# Side-chain swaps in a nanobody against a PPOX class oxidoreductase

The target was a TIGR03618 family F420-dependent PPOX class oxidoreductase from Chloroflexota.

Target sequence: MTTLDDLDGLLGQNNVVVFTTFRRDGMPQQSLVTVGKMDGGLAFTTRSRNAKAYNLARDPRCAIMLVKPDNRGFAVLDGKAEVQGPHNSDAESLRLRLREVYRIAAGKEHPDWDEYDRVMLEQGRVAVLLRPDRIFARNA

Starting nanobody, numbered sequentially along the chain: QVQLVESGGGLVQVGGSLRLSCVVSGSSVSSILLGWYRQAPGKRREMVADIFWSGYTEYAGSVKGRFTISRDNAKKTSYLQMNNVKPEDTGVYYCRLVSFKSYWGQGTQVTVSS

A model of the two together, with the target as the first chain:
């Protein structure tokens, strides 16, 4: 059985991954997101106006697919997203969450946290965390 | 339901050391940050130290080099090691947990005497 920790090598090679949500008609909506490992799952930020954010507000089911750089292996994580935004979080807590997601996904401090905070507010960013219910992997 | 319980406060002489602990209990609330704040009489509550999930730490300028924050995720506990304490370190120390909102402990008194 594959665990999240088993994927550390793959994530270290490439943490830009395919994220899947479901539209109202049931068809998948897919996009690229940059993730970091956080609190037993994978986290990223997205604009609240993006299709994936609307889809998750209606239907929290989602998936992440990680692909090896050589395209010879992959992992798929699925479960329900936890979304943190202005609708369910105070502003200071959301600010700290968005900074921590950046820190983990980028592997470094942001050079100007005040600018980062301003941009996140302008973009209406929310934080998304997927703690997987299942992980399927092949040649990962 | 999340509860934060501080311990380790008390009387300490100038230049001495004291270790505070904060145990987090209750539900599986995702913890981004565990921190310590303090409030002296007549002053606003101020940040003392923060430790993030990533292990990144921040300190107030007045305590940097003297205090150390750490966390034990298995025990859901944060620690504040206070060394070389000064009279201005006197106050009530509060543990803080940040998730979708902040959770606070009841506070523990630290009194620095000459």
């Amino acid at each position: 059985m594959t665990t999240l920790d088993d994927l550390d090598g793959l994530l270290g090679q490439n943490n830009v991954v395919v994220f899947t949500t479901f539209r109202r008609d049931g068809m998948p909506q897919q996009s690229l997101v940059t993730v970091g490992k956080m609190d037993g799952g994978l986290a990223f930020t997205t604009r609240s106006r993006n299709a994936k954010a609307y889809n998750l507000a209606r239907d929290p089911r989602c998936a992440i697919m990680l692909v090896k750089p050589d395209n010879r292996g992959f992992a798929v994580l699925d479960g329900k997203a936890e979304v943190q935004g202005p609708h369910n979080s105070d502003a200071e807590s959301l600010r700290l969450r968005l900074r921590e997601v950046y820190r983990i996904a980028a592997g470094k401090e942001h050079p100007d946290w005040d600018e980062y905070d301003r941009v996140m507010l302008e973009q209406g960013r929310v934080a998304v965390l997927l703690r997987p219910d299942r992980i399927f992997a092949r040649n990962a | 339901q999340v509860q934060l319980v501080e311990s380790g406060g008390g009387l300490v002489q100038v230049g001495g050391s004291l270790r505070l602990s904060c145990v987090v209990s209750g539900s599986s609330v995702s913890s981004i940050l565990l921190g310590w704040y303090r409030q002296a009489p007549g002053k606003r509550r101020e940040m003392v130290a923060d430790i993030f999930w990533s292990g990144y730490t921040e300190y107030a300028g007045s305590v940097k080099g003297r205090f150390t924050i750490s966390r034990d995720n298995a025990k859901k506990t944060s620690y504040l090691q206070m060394n070389n304490v000064k009279p201005e370190d006197t106050g009530v120390y509060y543990c803080r947990l940040v998730s979708f909102k902040s959770y606070w402990g009841q506070g523990t008194q630290v009194t620095v005497s000459s």

All structures and binding effects described here were computed, and none was measured.

## S to N at position 102

The first variant, S to N at position 102 in the binder's CDR3, was predicted to be strongly deleterious relative to the starting design, which served as the reference. The serine had only grazed target D90 and S93, yet with asparagine the nanobody could not be placed reliably on the target. Such light contact did not explain the loss, although the larger amide may have lacked room.

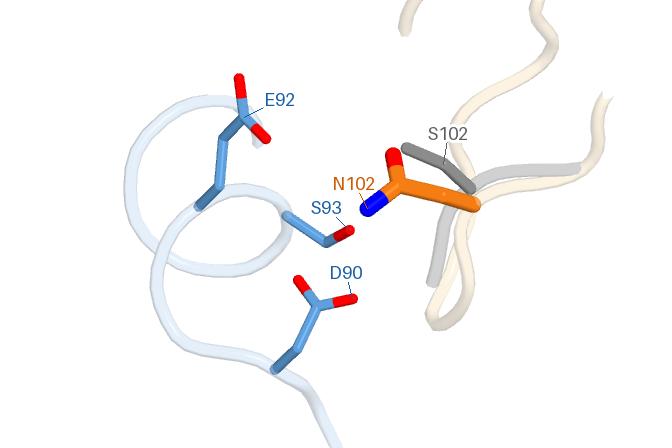
S to N at position 102, overlaid on the reference pose, with the old side chain in gray, the new one in orange and target D90, E92 and S93 in blue. These views use one predicted model apiece and draw its polar contacts as dashes; the text follows the consensus of the predictions, so the two can differ.

## V to R at position 98

Swapping V to R at position 98 in CDR3 made predicted affinity fall sharply. The valine had rested against S93 in a target helix, and the variant had no dependable binding pose. A long, charged side chain probably could not fit where a compact one had lain against the helix.

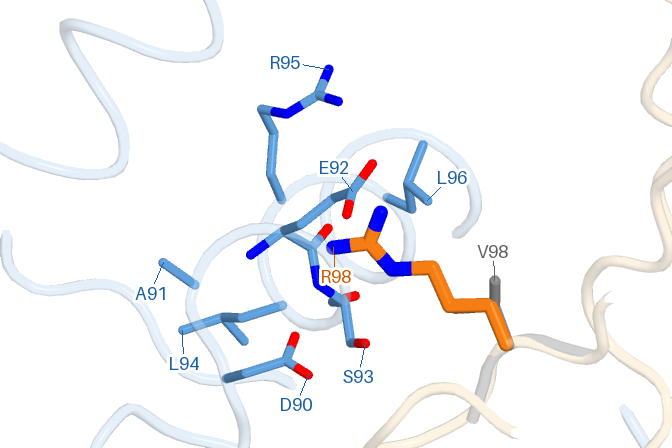
V to R at position 98, overlaid on the reference pose beside target residues D90 through L96.

## S to H at position 54

In CDR2, S to H at position 54 was predicted to be highly deleterious. The serine had hydrogen-bonded to target E100 through both backbone and side chain while packing against target I104. No convincing complex emerged with histidine, whose ring was likely too bulky to reproduce the hydroxyl's close approach to the carboxylate.

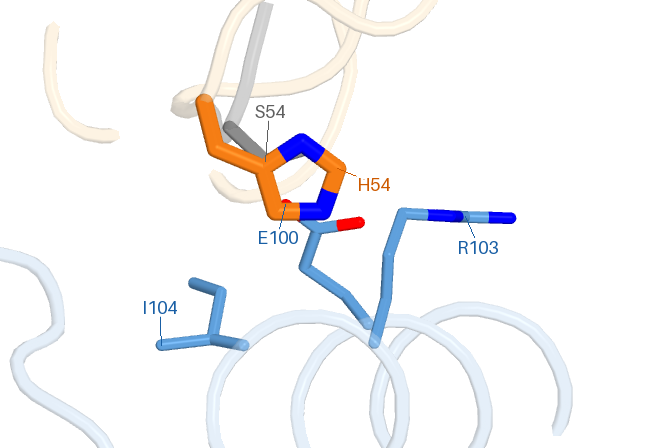
S to H at position 54, overlaid on the reference pose with target E100, R103 and I104.

## Y to R at position 56

The swap of Y to R at position 56 in CDR2 brought a large fall in predicted affinity. The tyrosine had lain against target R103 and E109, whereas the variant's placement was uncertain. Arginine might in principle have paired with the glutamate, but losing the aromatic face and adding positive charge beside target R103 plausibly mattered more.

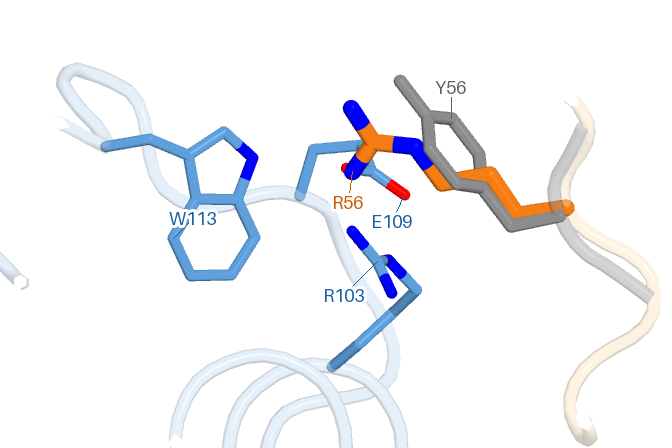
Y to R at position 56, overlaid on the reference pose with target R103, E109 and W113.

## S to H at position 99

Changing S to H at position 99 in CDR3 was predicted to be neutral, and the reference was retained. Both residues made a backbone hydrogen bond to target Q84, which may explain why the side chain mattered little. Binder S30 also gained a hydrogen bond to target D39, with no evident benefit.

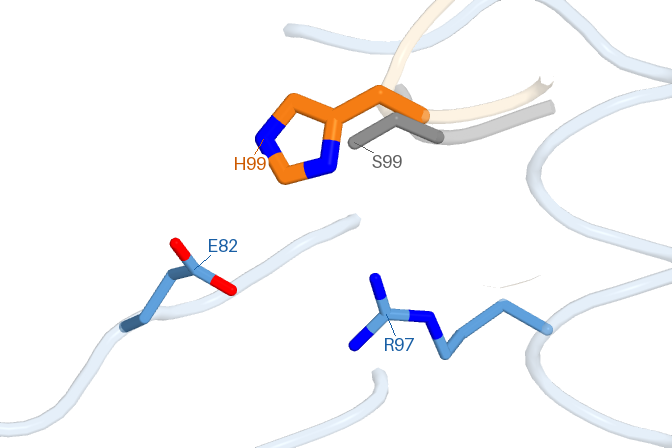
S to H at position 99, shown with target E82 and R97.

## S to R at position 99

With S to R at position 99, predicted affinity was essentially unchanged, and the swap was not kept. Arginine preserved the backbone bond to target Q84 and added a salt bridge to target E82, but it also came near the positive charges of target R97 and R131. Attraction and repulsion may have cancelled. Elsewhere, binder S30 traded a hydrogen bond to target R97 for one to target D39.

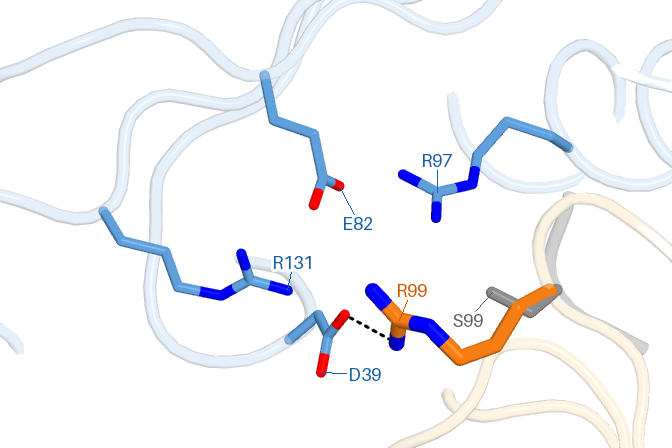
S to R at position 99, shown with target D39, E82, R97 and R131.

## K to N at position 101

The variant with K to N at position 101 in CDR3 was predicted to be severely deleterious. The lysine had made only glancing contact with target D90 and S93, but no well-defined complex was obtained without it. Its charge may have offered longer-range attraction to the acidic surface around target D90, though the direct contacts gave no clear explanation.

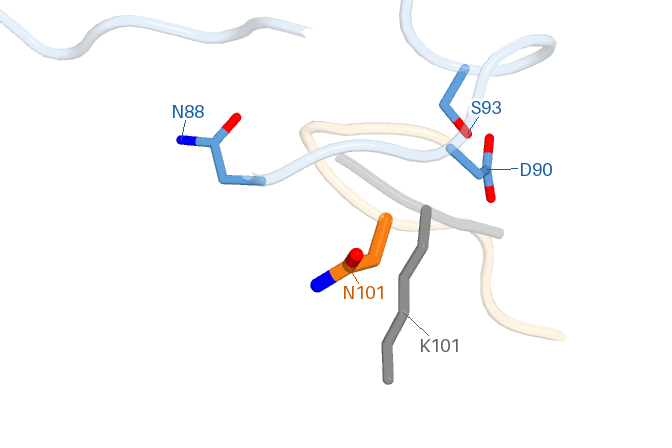
K to N at position 101, overlaid on the reference pose with target N88, D90 and S93.

## S to N at position 31

After the swap of S to N at position 31 in CDR1, predicted affinity fell. The serine had scarcely reached target D39, while the asparagine formed a backbone hydrogen bond to it. The contacts therefore did not account for the decline, and an added hydrogen bond proved a poor guide to the outcome.

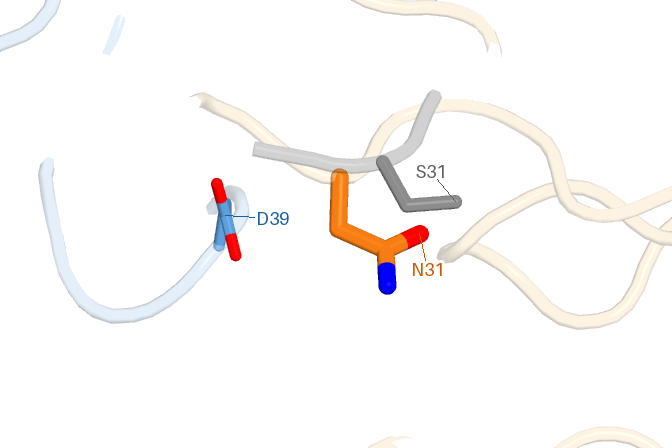
S to N at position 31, shown with target D39.

## R to L at position 96

Exchanging R to L at position 96 in CDR3 lowered predicted affinity greatly. The arginine had formed a salt bridge with E92 in a target helix, and the leucine variant found no reliable binding position. Although target L96 offered a hydrophobic neighbor, a nonpolar side chain apparently could not replace the charge pair.

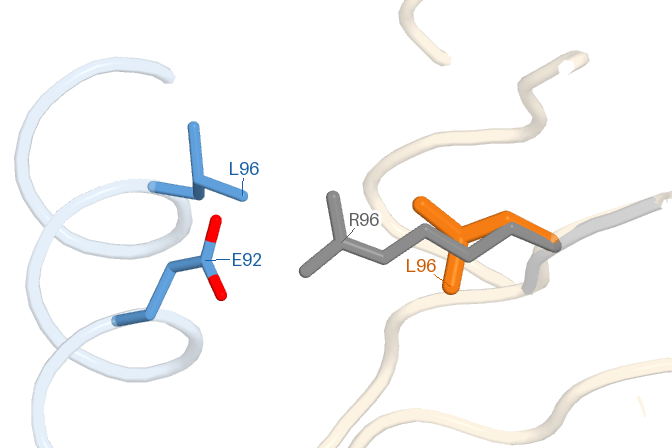
R to L at binder position 96, overlaid on the reference pose with target E92 and L96.

## S to I at position 102

The swap of S to I at position 102 was predicted to be strongly deleterious, leaving the starting design as the reference. In place of serine's faint contact with target D90 and S93, there was no trustworthy pose to inspect. A polar and a nonpolar replacement had now fared alike, suggesting that this position depended on small size or on serine's influence on the loop's shape.

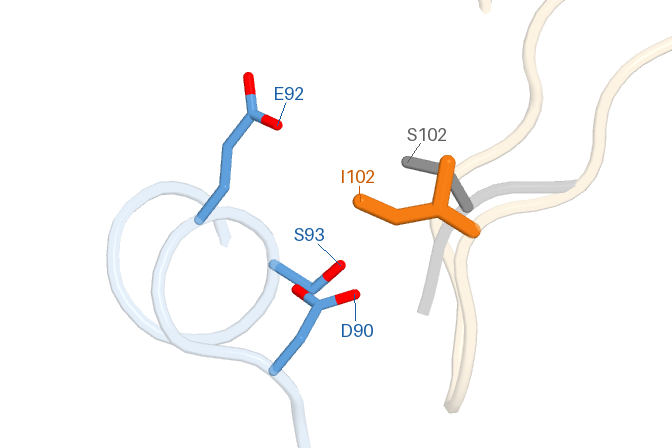
S to I at position 102, overlaid on the reference pose with target D90, E92 and S93.

## V to P at position 29

In CDR1, V to P at position 29 was predicted to be beneficial, and this variant became the reference. The valine had made no persistent contact with the target, and the proline only brushed target E82. Direct contact thus explained little. Because proline restricts the backbone, it may have held the loop in a shape suited to this surface.

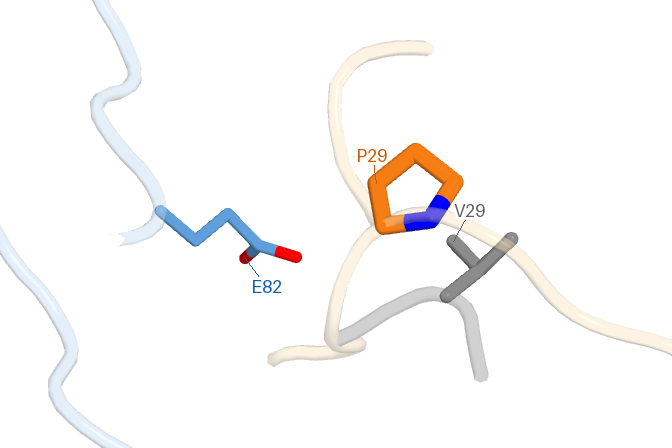
V to P at position 29 beside target E82, with the earlier binder overlaid on the variant's pose.

## I to T at position 32

Swapping I to T at position 32 raised predicted affinity, and the swap was carried forward with P29. The isoleucine had packed against target L96 and R97, whereas the threonine held no stable contact in this model. Neighboring contacts shifted: binder S31 gained packing and a hydrogen bond with target D39 and a backbone bond to target R97, while binder S30 lost its hydrogen bonds to target E82 and R97. A smaller, more polar residue may have let CDR1 settle more favorably among these charged residues, but the mixed gains and losses left the cause uncertain.

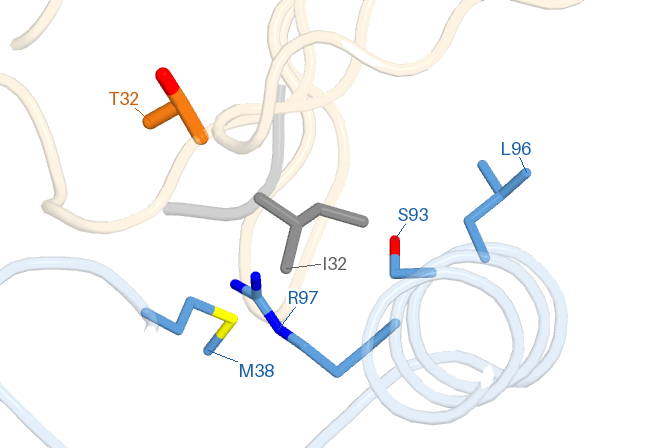
I to T at position 32, shown with target M38, S93, L96 and R97.

## F to W at position 100

The variant with F to W at position 100 in CDR3 was predicted to be deleterious and was set aside. The phenylalanine had packed across target E82, V83 and Q84 in a strand and target N88 and S89 in a loop. Tryptophan kept the backbone hydrogen bonds to target S89 and D90 but lost the packing against E82 and S89. The larger ring seemingly matched this surface less closely.

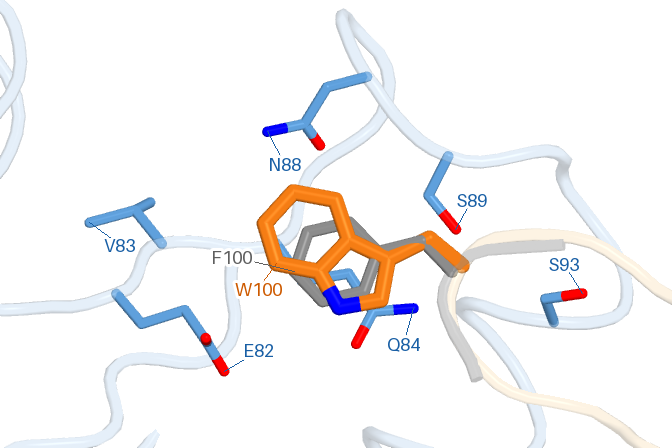
F to W at position 100, shown with target E82, V83, Q84, N88, S89 and S93.

## F to Y at position 52

With F to Y at position 52 in CDR2, predicted affinity rose, and Y52 joined P29 and T32 in the reference. The phenylalanine had contacted target L96 and E100, while the tyrosine packed only against E100. Binder S30 gained packing with target D39 and hydrogen bonds to target E82, and binder S31 lost its packing with D39 and its bonds to target R97 and R131. The hydroxyl may have suited the charged surroundings, but it formed no identified hydrogen bond to the target, so the source of the gain remained unclear.

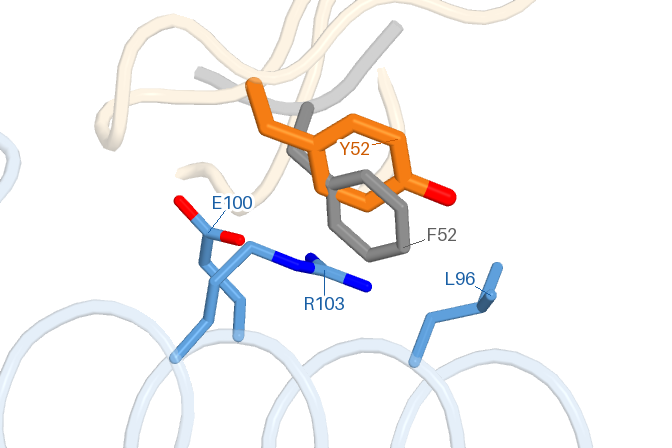
F to Y at position 52, shown with target L96, E100 and R103.

## T to W at position 32

Changing T to W at position 32 caused a steep fall in predicted affinity. In the current reference, the threonine sat against target L96, R97 and E100 and hydrogen-bonded to R97. The tryptophan variant could not be positioned with any certainty. Together with threonine's advantage over isoleucine, this suggested that space against the helix was limited.

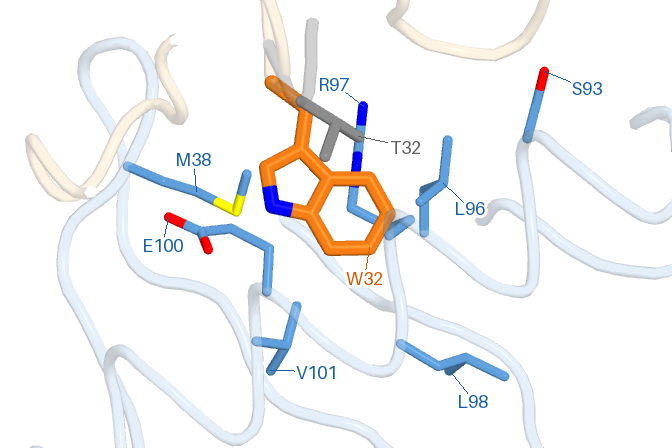
T to W at position 32, overlaid on the reference pose with target residues including M38, L96, R97 and E100.

## K to S at position 101

The swap of K to S at position 101 was predicted to be highly deleterious, and the reference stood. The lysine again lay only lightly against target D90 and S93, and the serine variant yielded no credible complex. Since both uncharged, shorter replacements had fared poorly, lysine's charge or length probably mattered in a way its contacts did not reveal.

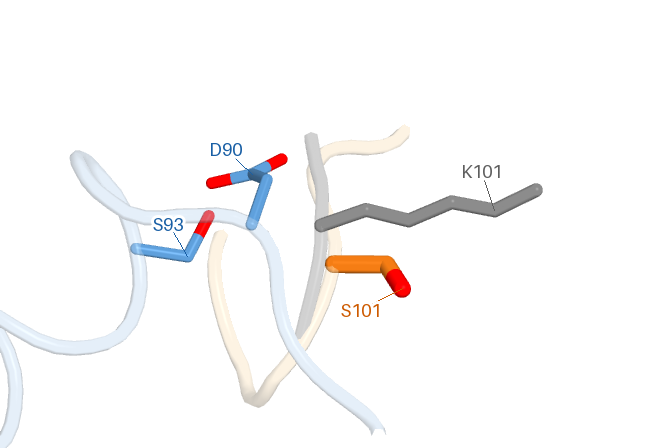
K to S at position 101, overlaid on the reference pose with target D90 and S93.

## The final design: V to P at 29, I to T at 32 and F to Y at 52

The best design combined these three swaps. Its predicted affinity was far above that of the starting nanobody, and its interface was modelled with confidence.

Final sequence: QVQLVESGGGLVQVGGSLRLSCVVSGSSPSSTLLGWYRQAPGKRREMVADIYWSGYTEYAGSVKGRFTISRDNAKKTSYLQMNNVKPEDTGVYYCRLVSFKSYWGQGTQVTVSS

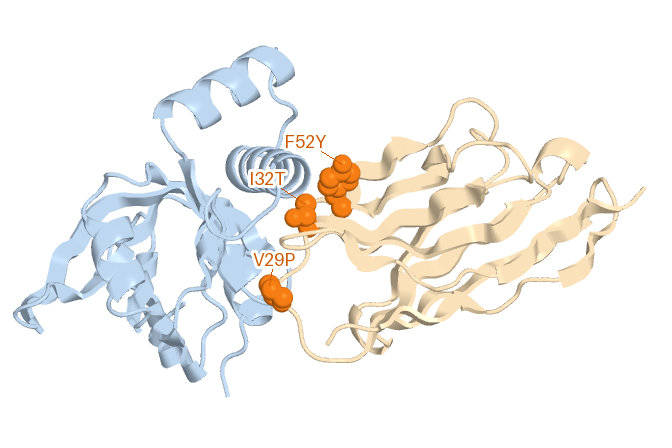
The whole final complex, with the target in pale blue, the binder in pale orange and the changed side chains P29, T32 and Y52 as orange spheres.

In CDR3, the predictions favored keeping the original chemistry: a positive R96 opposite target E92, a compact V98 against target S93, and phenylalanine rather than tryptophan at position 100, spanning the target's strand and loop. They also favored lysine at binder position 101 and serine at 102, despite the slight contacts of both. Binder position 99, which bonded through its backbone, tolerated histidine and arginine without benefit.

In CDR2, the predictions favored tyrosine at position 52 and a small hydrogen-bonding serine at 54, both against target E100, with an aromatic Y56 against target R103 and E109. Binder W53 packed against target M38 and D39 but was never varied. In CDR1, they favored proline at 29, serine over asparagine at 31 and a small, polar threonine at 32, while the unvaried S30 hydrogen-bonded to target E82 and R97.

Overall, the predictions argued against adding bulk at binder positions 32, 54, 98, 100 and 102, removing the positive residues at 96 and 101, or placing arginine at 56. The predicted gains all came from swaps in CDR1 and CDR2 that changed side-chain size only modestly.